A glutamate at the end of a helix marks this site on the Xcc1710-like domain-containing protein from Burkholderiales. The starting antibody Fv met it with both chains, reaching out to neighbouring strands and loops on either side.

Target: MKFQLDEPQGGNSISRHDARGVWVNGQPHTASVLVPWKGEVVAWPPSRFEELQPAHFEAIKALNPELVVFGSGARLRFPSPALWRGLVEARIGFEVMDLAAACRTYNVLASEGRNVLAALLIEG

Starting Fv: VH: QVHLVQSGSELKKPGASVKVSCKASGYLDKLYLIKWVRQAPGQGLEWMGWIKISTGKPAYAQGFTGRFVFSLDTSVDTAFLEISSLKTEDTGIYYCATTVAESPDSSGGTLHPKFVWGRGTLVTVSS VL: QSVLTQPPSASGTPGQSVNISCSGSSSIINSNYLYWYQQLPGTAPKLLIYRNNERPSGVPDRFSGSKSDTSASLAISGLRSEDEADYYCATLDSSLKAILFGGGTKLTVL

The two are predicted to dock like this:
């Protein structure tokens, strides 16, 4: 039997965060991002919590995760349920956390092979 | 360092019950899930399910939805597996396991997942 | 339900390389991440490879993983006597929301 040497298709991981952004796979992101369980990091338009719109959550639904971990920034803030109702209707899980907890939770779930997406609000 | 400390071996008769413990001292509330895995003598690994720490809500693999109960006691940082109406085919080693990822907080710490297994609890069911 | 199939045994000599295979359907292997566990006699399983080819801290680079559509492989280079163990592949099948383990491969180092 001949084994193929495929290039590893590593998943994403969040290696660092600070007041200016998050590092996904060692690359800095200074604006809000969507981090799927694998594949490219996607820019996410809202730059402030008050700017969140249902369309921003429909963009998440289009990526078809099984679970969304929403990082609301430096402190815990709960987006109106009307904003993410489309996720519930699509049977996508939705958990709200501050940024630090979201990064930690994402890394656990992604390392275990769960189809998790981190929606990280970066203000600033 | 996260460690999962499991209770000692059990010898039981068919029809009895057993409660296996898995202690994560000082860390249980920082974990997302505790998984349970069974290994019958001379056999491979068999996934039984998991329990979500934040809610205490279990999820069971097919075949483990009846006599098997996962639970938590957060006051003593311990997850439990209870098996009722024991059968001889329940004989095996029962492992708990979890994955820990430290927060990549603003202090700049490097995040590396750790995959932690308890040492296992042997449950022997014989008449 | 889909099953991960491993050869029941494998062998090699010290210093050589060995590959342990894990096969299954494309809906299981291609669609999900593959994991490899080592179980030394009388001990708990230890994860060697997660997400197809990533190594946890403390696992030497002589252990490597690869994957194709219906097959995954654990390669062990520079084989040592302490590598004698059972090796299991595993995956989280998101469609069943279940962890599937292969049947295990007993590696003998001669």
């Amino acid at each position: 039997m001949k084994f193929q040497l495929d290039e590893p298709q590593g998943g994403n991981s969040i290696s660092r965060h600070d007041a200016r952004g998050v590092w996904v796979n060692g690359q800095p992101h200074t604006a809000s991002v969507l981090v799927p369980w694998k594949g490219e990091v996607v820019a996410w338009p809202p730059s402030r919590f008050e700017e969140l719109q249902p369309a921003h959550f429909e963009a998440i639904k289009a990526l078809n995760p099984e679970l969304v971990v929403f990082g609301s920034g430096a402190r815990l803030r709960f987006p109106s349920p009307a904003l993410w109702r489309g996720l519930v209707e699509a049977r996508i899980g939705f958990e709200v956390m501050d940024l630090a907890a979201a990064c930690r939770t994402y890394n656990v779930l992604a390392s275990e092979g769960r189809n998790v997406l981190a929606a990280l609000l970066i203000e600033g | 360092q996260v460690h999962l400390v499991q209770s000692g071996s059990e010898l039981k008769k068919p029809g009895a019950s057993v409660k296996v413990s898995c202690k994560a001292s000082g860390y249980l509330d920082k974990l997302y899930l505790i998984k349970w895995v069974r290994q019958a003598p001379g056999q491979g690994l068999e996934w039984m399910g998991w329990i979500k720490i934040s809610t205490g809500k279990p999820a069971y693999a097919q075949g483990f939805t009846g006599r098997f109960v996962f639970s938590l006691d957060t006051s003593v940082d311990t997850a439990f597996l209870e098996i009722s109406s024991l059968k001889t085919e329940d004989t095996g080693i029962y492992y708990c396991a979890t994955t820990v990822a430290e927060s990549p907080d603003s202090s700049g710490g490097t995040l590396h997942p750790k995959f932690v297994w308890g040492r296992g609890t042997l449950v022997t069911v014989s008449s | 339900q889909s099953v991960l199939t491993q050869p029941p045994s494998a062998s090699g000599t010290p210093g050589q390389s060995v590959n342990i295979s894990c096969s299954g359907s494309s809906s299981i292997i291609n669609s999900n991440y593959l994991y490899w566990y080592q179980q030394l006699p009388g001990t708990a399983p230890k994860l060697l490879i997660y997400r197809n080819n990533e190594r946890p801290s403390g696992v030497p680079d002589r252990f490597s993983g690869s994957k194709s559509d219906t097959s995954a492989s654990l390669a062990i280079s520079g084989l040592r006597s302490e590598d004698e163990a059972d090796y299991y592949c595993a995956t989280l099948d998101s469609s069943l929301k279940a962890i599937l383990f292969g049947g295990g491969t007993k590696l003998t180092v001669l």

The structures and outcomes described here are all computed predictions, and none was tested experimentally. Numbering runs sequentially along each chain, without an antibody numbering scheme.

That glutamate, target Glu112, was held by heavy-chain Lys35 and Thr99, while side chains from both chains surrounded the adjacent target Ser111. On one flank, heavy-chain Tyr32 and Lys52 engaged target Glu95. On the other, light-chain Tyr33 and Arg51 lay against the target loops carrying Gly11 and Trp37. This design served as the first lead.

## Candidate 1: heavy-chain 35

With heavy-chain Lys35→Arg in CDR-H1, binding was predicted to weaken. Arginine kept the lysine's salt bridge to target Glu112, but nearby contacts rearranged: some formed, while light-chain Tyr35 lost its hydrogen bond to the target Gly113 backbone and light-chain Tyr50 left target Ser111. The bulkier guanidinium probably fitted less comfortably despite its matching charge.

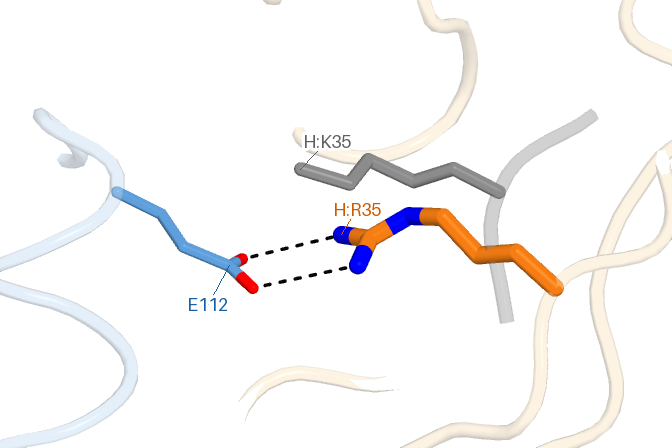
Heavy-chain Lys35→Arg beside target Glu112, with the old side chain gray, the new one orange and target residues blue. Only one of the repeated predictions is pictured each time, with dashes for its possible hydrogen bonds; the description keeps to bonds found in a majority of the models.

## Candidate 2: heavy-chain 115

The heavy-chain Phe115→Ile variant was modelled to associate far less readily than the current lead. This CDR-H3 phenylalanine had rested against target Ser111, whereas isoleucine found no lasting contact. The Fv shifted, and heavy-chain Tyr32 lost its hydrogen bond to target Glu95, suggesting that the ring helped set the whole binding orientation.

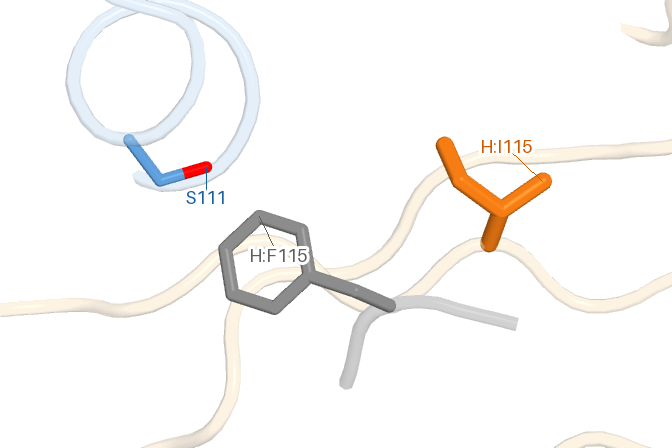
Heavy-chain Phe115→Ile beside target Ser111.

## Candidate 3: heavy-chain 33, light-chain 51

On this prediction, heavy-chain Leu33→Arg/light-chain Arg51→Ile made binding much weaker. The CDR-H1 leucine had only grazed target Glu112 and Arg114, while the CDR-L2 arginine had contacted target Gly11 and Ser111 and hydrogen-bonded to the Asn12 backbone. The variant could not be placed reliably. Losing that bond or adding positive charge near target Arg114 might each have hurt.

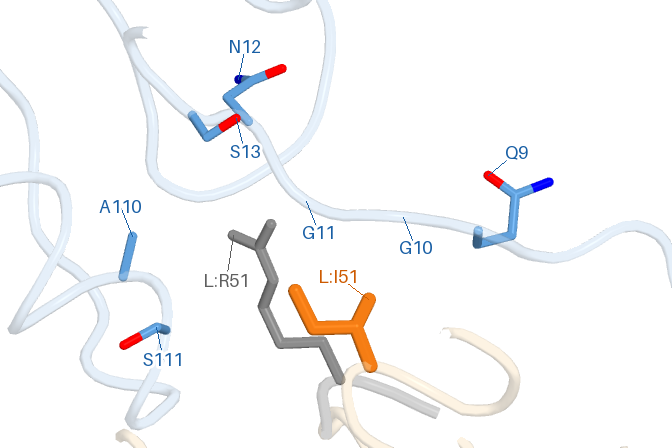
Light-chain Arg51→Ile laid onto the earlier pose, near target Gly11, Asn12 and Ser111.

## Candidate 4: heavy-chain 32, light-chain 33

After heavy-chain Tyr32→Trp/light-chain Tyr33→Asn, the Fv was expected to bind far more loosely. The CDR-H1 tyrosine had hydrogen-bonded to target Glu95 and leaned on Thr105 and Leu109. The CDR-L1 tyrosine had covered target Gly11, Trp37 and Lys38. Tryptophan lacks the hydroxyl and asparagine the ring, but no dependable complex emerged, and the two effects could not be separated.

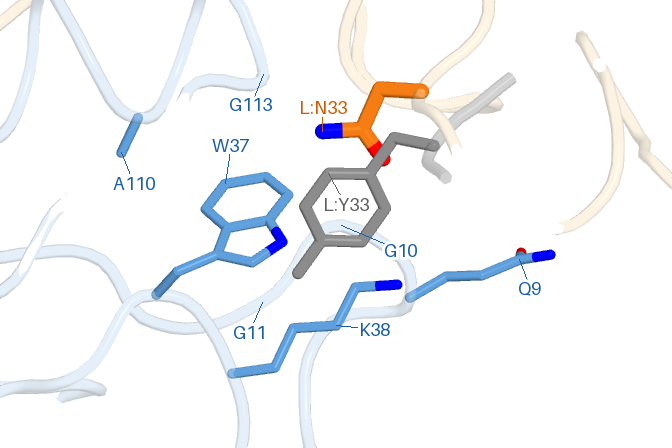
Light-chain Tyr33→Asn near target Gly11, Trp37 and Lys38.

## Candidate 5: light-chain 94

Following light-chain Ser94→Ile in CDR-L3, the Fv was predicted to bind more strongly. Serine had scarcely reached target Glu66, but isoleucine packed against target Trp37, and light-chain Lys97 settled against that glutamate. Giving the indole a hydrophobic partner plausibly explained the gain. This candidate became the current lead.

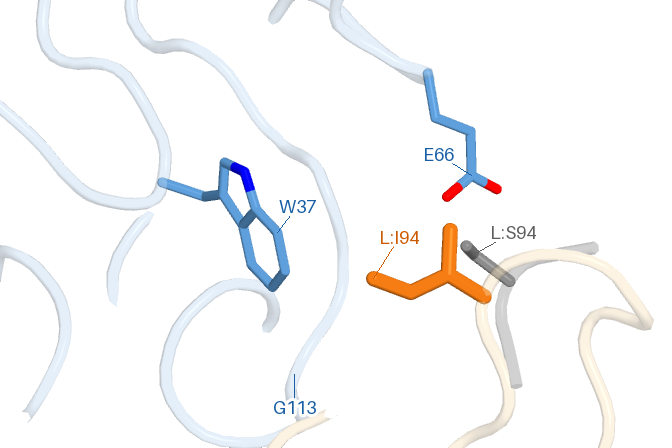
Light-chain Ser94→Ile near target Trp37, Glu66 and Gly113.

## Candidate 6: heavy-chain 99, light-chain 50

Next came heavy-chain Thr99→Leu/light-chain Tyr50→Gly, computed to bind much more weakly than the current lead. The CDR-H3 threonine had touched target Val108 and hydrogen-bonded to Glu112, and the framework tyrosine had flanked target Ser111. Leucine cannot make that bond and glycine offers no side chain, so either could account for the failure to find a convincing pose.

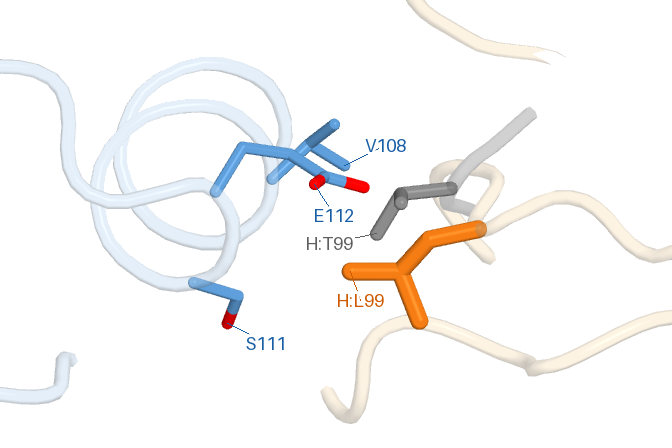
Heavy-chain Thr99→Leu near target Val108, Ser111 and Glu112.

## Candidate 7: light-chain 33 and 51

When light-chain Tyr33→Asp/Arg51→Thr was applied, predicted binding weakened sharply. In the current lead, these CDR-L1 and CDR-L2 residues hydrogen-bonded to the target backbone at Gly11 and Asn12, respectively. The variant's placement was too uncertain to read contacts from, though the shorter side chains may have fallen short of that loop.

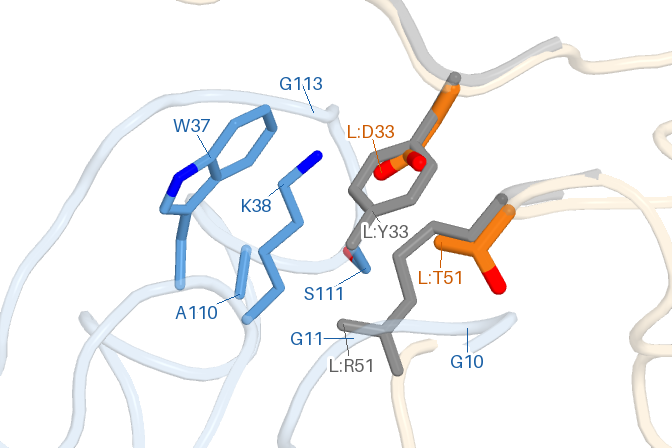
Light-chain Tyr33→Asp/Arg51→Thr laid onto the earlier pose, near target Gly11, Trp37 and Ser111.

## Candidate 8: light-chain 97

The light-chain Lys97→His variant was expected to associate less readily than the current lead. The CDR-L3 lysine had formed a salt bridge with target Glu66, while histidine made no persistent contact. Being shorter and mostly neutral, it probably supplied neither the reach nor the charge.

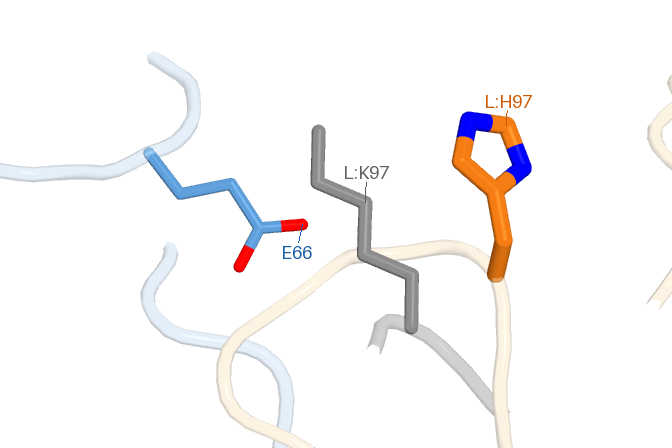
Light-chain Lys97→His beside target Glu66.

## Candidate 9: heavy-chain 110

By prediction, heavy-chain Thr110→Val in CDR-H3 left binding about the same. Both side chains only brushed target Ser15, so exchanging a hydroxyl for a methyl apparently had little to act on. The mutation was not kept.

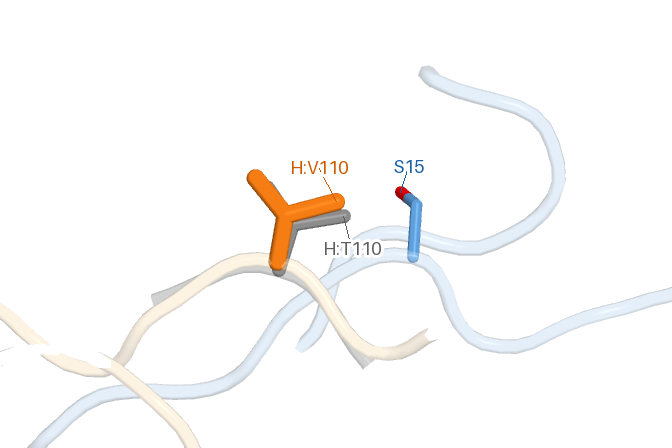
Heavy-chain Thr110→Val beside target Ser15.

## Candidate 10: light-chain 92

After light-chain Leu92→Tyr in CDR-L3, the Fv was modelled to bind more tightly. Leucine had lain against target Gly113 and Arg114. Tyrosine kept the arginine contact and added hydrogen bonds to it and to target Glu66, so a ring with a polar tip seemed better suited to this charged patch. Light-chain Asn32 also engaged target Trp37 and Gly113, although light-chain Lys97 stopped packing against target Glu66. The mutation joined light-chain Ile94 in the current lead.

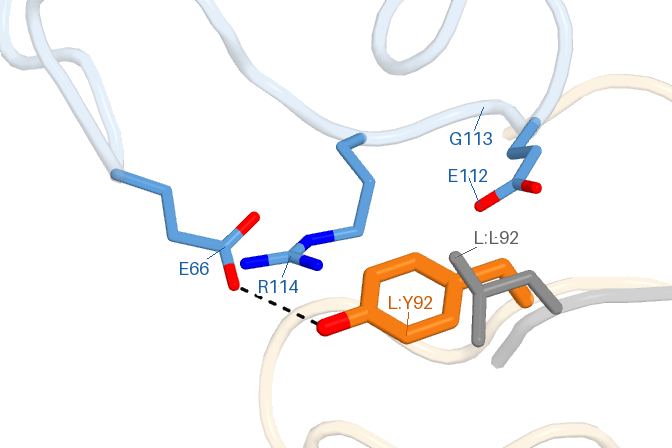
Light-chain Leu92→Tyr near target Glu66, Gly113 and Arg114.

## Candidate 11: heavy-chain 109

Following heavy-chain Gly109→Trp in CDR-H3, predicted binding was about as strong as before. Glycine had hardly met target Ser15, and tryptophan reached across to target Arg16. There was evidently room for a large ring, but the added contact brought no clear benefit, and the current lead kept its glycine.

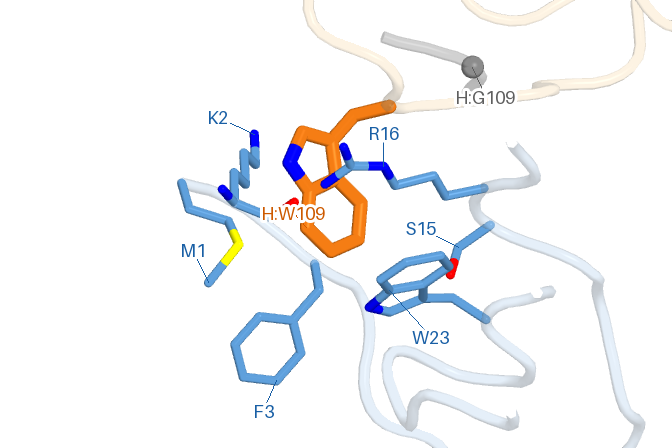
Heavy-chain Gly109→Trp near target Ser15 and Arg16, with the old binder laid onto the new pose.

## Candidate 12: light-chain 33 and 35

Light-chain Tyr33→His/Tyr35→Pro, both in CDR-L1, was computed to bind more weakly than the current lead. Histidine stayed against target Trp37 and Gly113, with the backbone hydrogen bond moving from target Gly11 to Gly10. Proline lost the tyrosine's packing and its bonds to the target backbone at Ser111 and Gly113. It may also have distorted the antibody's own backbone, but neither mutation was tried alone.

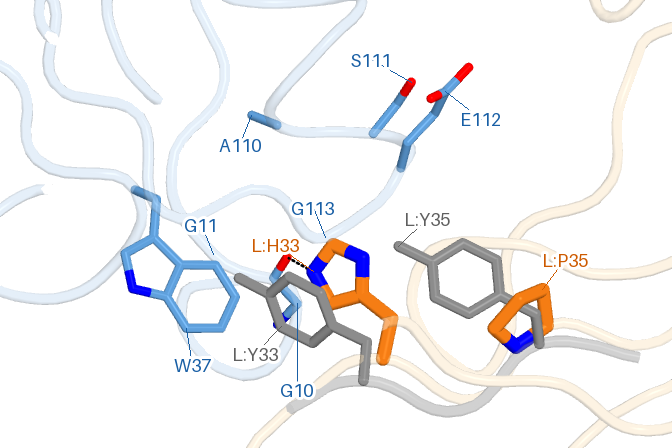
Light-chain Tyr33→His/Tyr35→Pro near target Gly10, Trp37, Ser111 and Gly113.

## Candidate 13: heavy-chain 99

With heavy-chain Thr99→Ser in CDR-H3, binding was expected to weaken greatly. Serine preserved the hydrogen bond to target Glu112 but lost the contact with Val108, and heavy-chain Pro113 came away from target Ser111. A new backbone bond between heavy-chain Gly109 and target His17 did not compensate. Threonine's methyl group therefore appeared important for seating the loop on the helix.

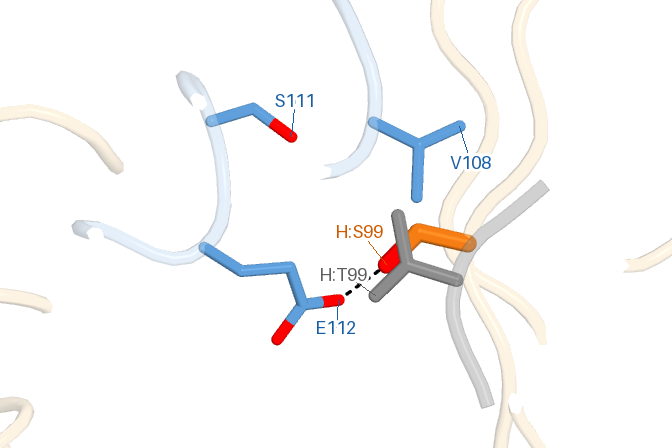
Heavy-chain Thr99→Ser near target Val108, Ser111 and Glu112.

## Candidate 14: heavy-chain 100

The heavy-chain Val100→Pro variant was predicted to associate far less readily than the current lead. Both residues merely skimmed target Val108, so the contacts did not explain the loss. Proline may have restricted the shape of CDR-H3.

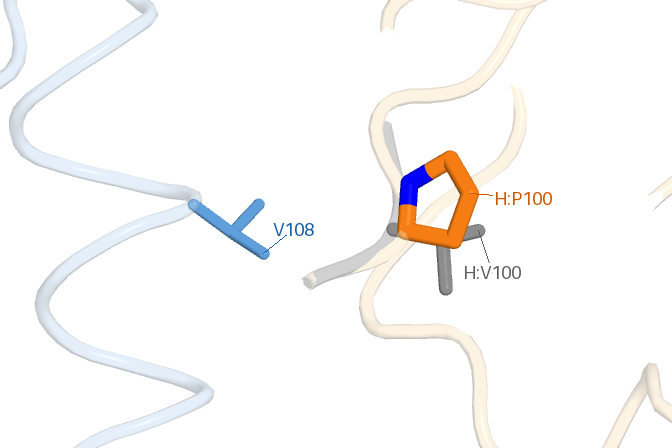
Heavy-chain Val100→Pro beside target Val108.

## Candidate 15: heavy-chain 110 and 113

On this prediction, heavy-chain Thr110→Glu/Pro113→Leu in CDR-H3 made binding stronger. Where proline had contacted target Ser111, leucine reached Asn107 as well. The glutamate, like the threonine, stayed peripheral, near target Ser15 and Arg16, and heavy-chain Gly109 gained a backbone bond to target His17. Fuller coverage of the helix, a freer loop or attraction to the arginine could all have contributed. Both mutations entered the current lead, their separate shares unknown.

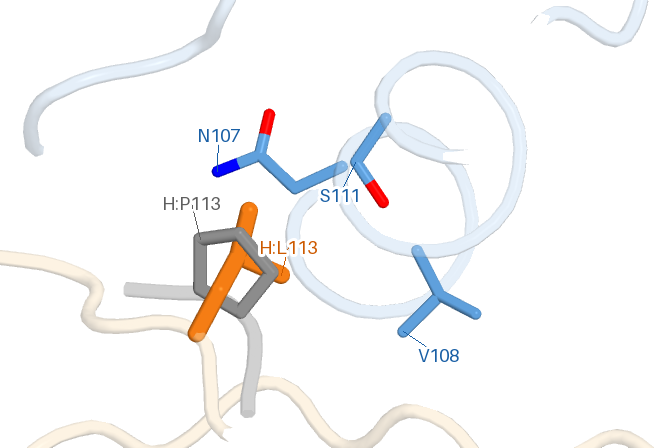
Heavy-chain Pro113→Leu near target Asn107, Val108 and Ser111.

## Candidate 16: light-chain 33 and 35

After light-chain Tyr33→Arg/Tyr35→Leu in CDR-L1, the Fv was expected to bind much as before. Arginine retained contact with target Trp37 and Gly113 and bonded to the Gly10 backbone. Leucine gave up the tyrosine's hydrogen bonds and only grazed target Ser111, and light-chain Asn32 lost its contacts. New packing by light-chain Arg51, Tyr92 and Lys97 may have offset these losses. The pair was not carried forward.

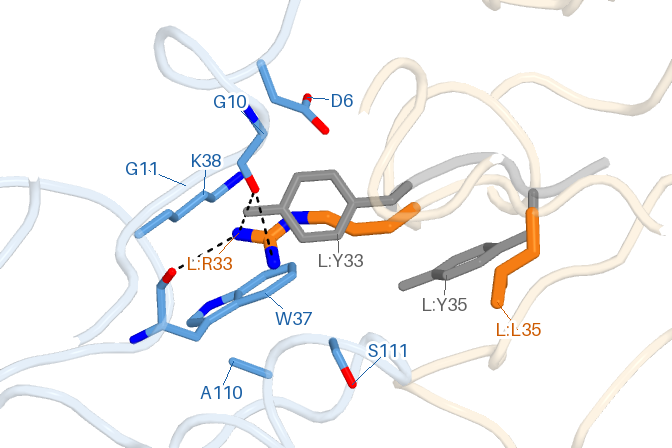
Light-chain Tyr33→Arg/Tyr35→Leu near target Gly10, Trp37 and Ser111.

## Candidate 17: heavy-chain 109, light-chain 33

Following heavy-chain Gly109→Phe/light-chain Tyr33→Gln, modelled binding was far weaker. The Fv moved on the target: the CDR-H3 phenylalanine met target Glu95, and the glycine's backbone bond to target His17 was gone. In CDR-L1, glutamine kept none of the tyrosine's hold on target Gly11, Trp37, Lys38 and Gly113. The earlier tolerance of tryptophan at heavy-chain 109 casts suspicion on the glutamine, but CDR-H3 had since changed, so either could have been responsible.

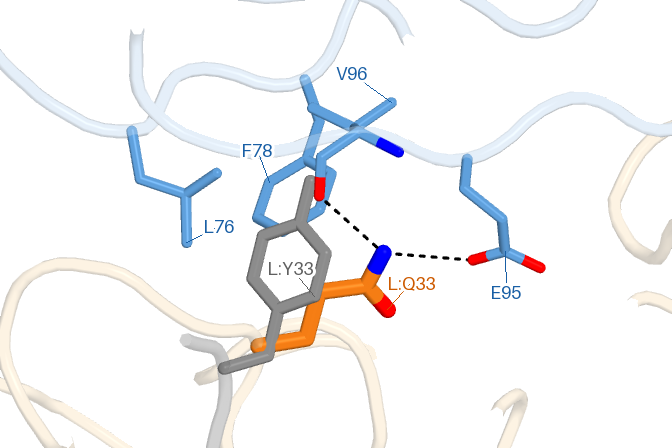
Light-chain Tyr33→Gln near target Leu76, Phe78 and Glu95, with the old binder laid onto the new pose.

## The best design and what the target favors

Candidate 15 was the best overall, combining heavy-chain Thr110→Glu/Pro113→Leu with light-chain Leu92→Tyr/Ser94→Ile. Its interface was modelled with confidence, and it was predicted to bind far better than the starting Fv.

Final Fv: VH: QVHLVQSGSELKKPGASVKVSCKASGYLDKLYLIKWVRQAPGQGLEWMGWIKISTGKPAYAQGFTGRFVFSLDTSVDTAFLEISSLKTEDTGIYYCATTVAESPDSSGGELHLKFVWGRGTLVTVSS VL: QSVLTQPPSASGTPGQSVNISCSGSSSIINSNYLYWYQQLPGTAPKLLIYRNNERPSGVPDRFSGSKSDTSASLAISGLRSEDEADYYCATYDISLKAILFGGGTKLTVL

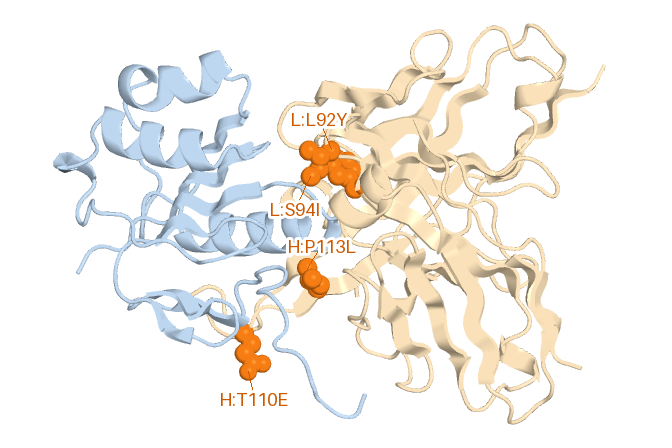
The whole final complex, with the target pale blue, the binder pale orange and side chains that differ from the start as orange spheres.

The predictions favor a closely fitted core on the target helix: lysine at heavy-chain 35 for target Glu112, threonine at heavy-chain 99 to meet both target Val108 and Glu112, and an aromatic ring at heavy-chain 115 against target Ser111. Even conservative replacements were costly there. Heavy-chain Tyr32 and light-chain Tyr50 and Arg51 also look worth keeping, although they were changed only in pairs.

Around that core, the predictions favor a hydrophobic side chain at light-chain 94 for target Trp37, a hydrogen-bonding aromatic at light-chain 92 for target Arg114, and lysine over histidine at light-chain 97. Heavy-chain Leu113 along the helix was favored together with Glu110. Light-chain 33 seems to need a side chain that both covers target Trp37 and bonds to the Gly10–Gly11 backbone, as tyrosine and arginine did.

They argue against proline at heavy-chain 100 and, less certainly, against proline at light-chain 35 or asparagine, aspartate or glutamine at light-chain 33. Simply adding hydrophobic surface at heavy-chain 109 or 110 offered no predicted gain.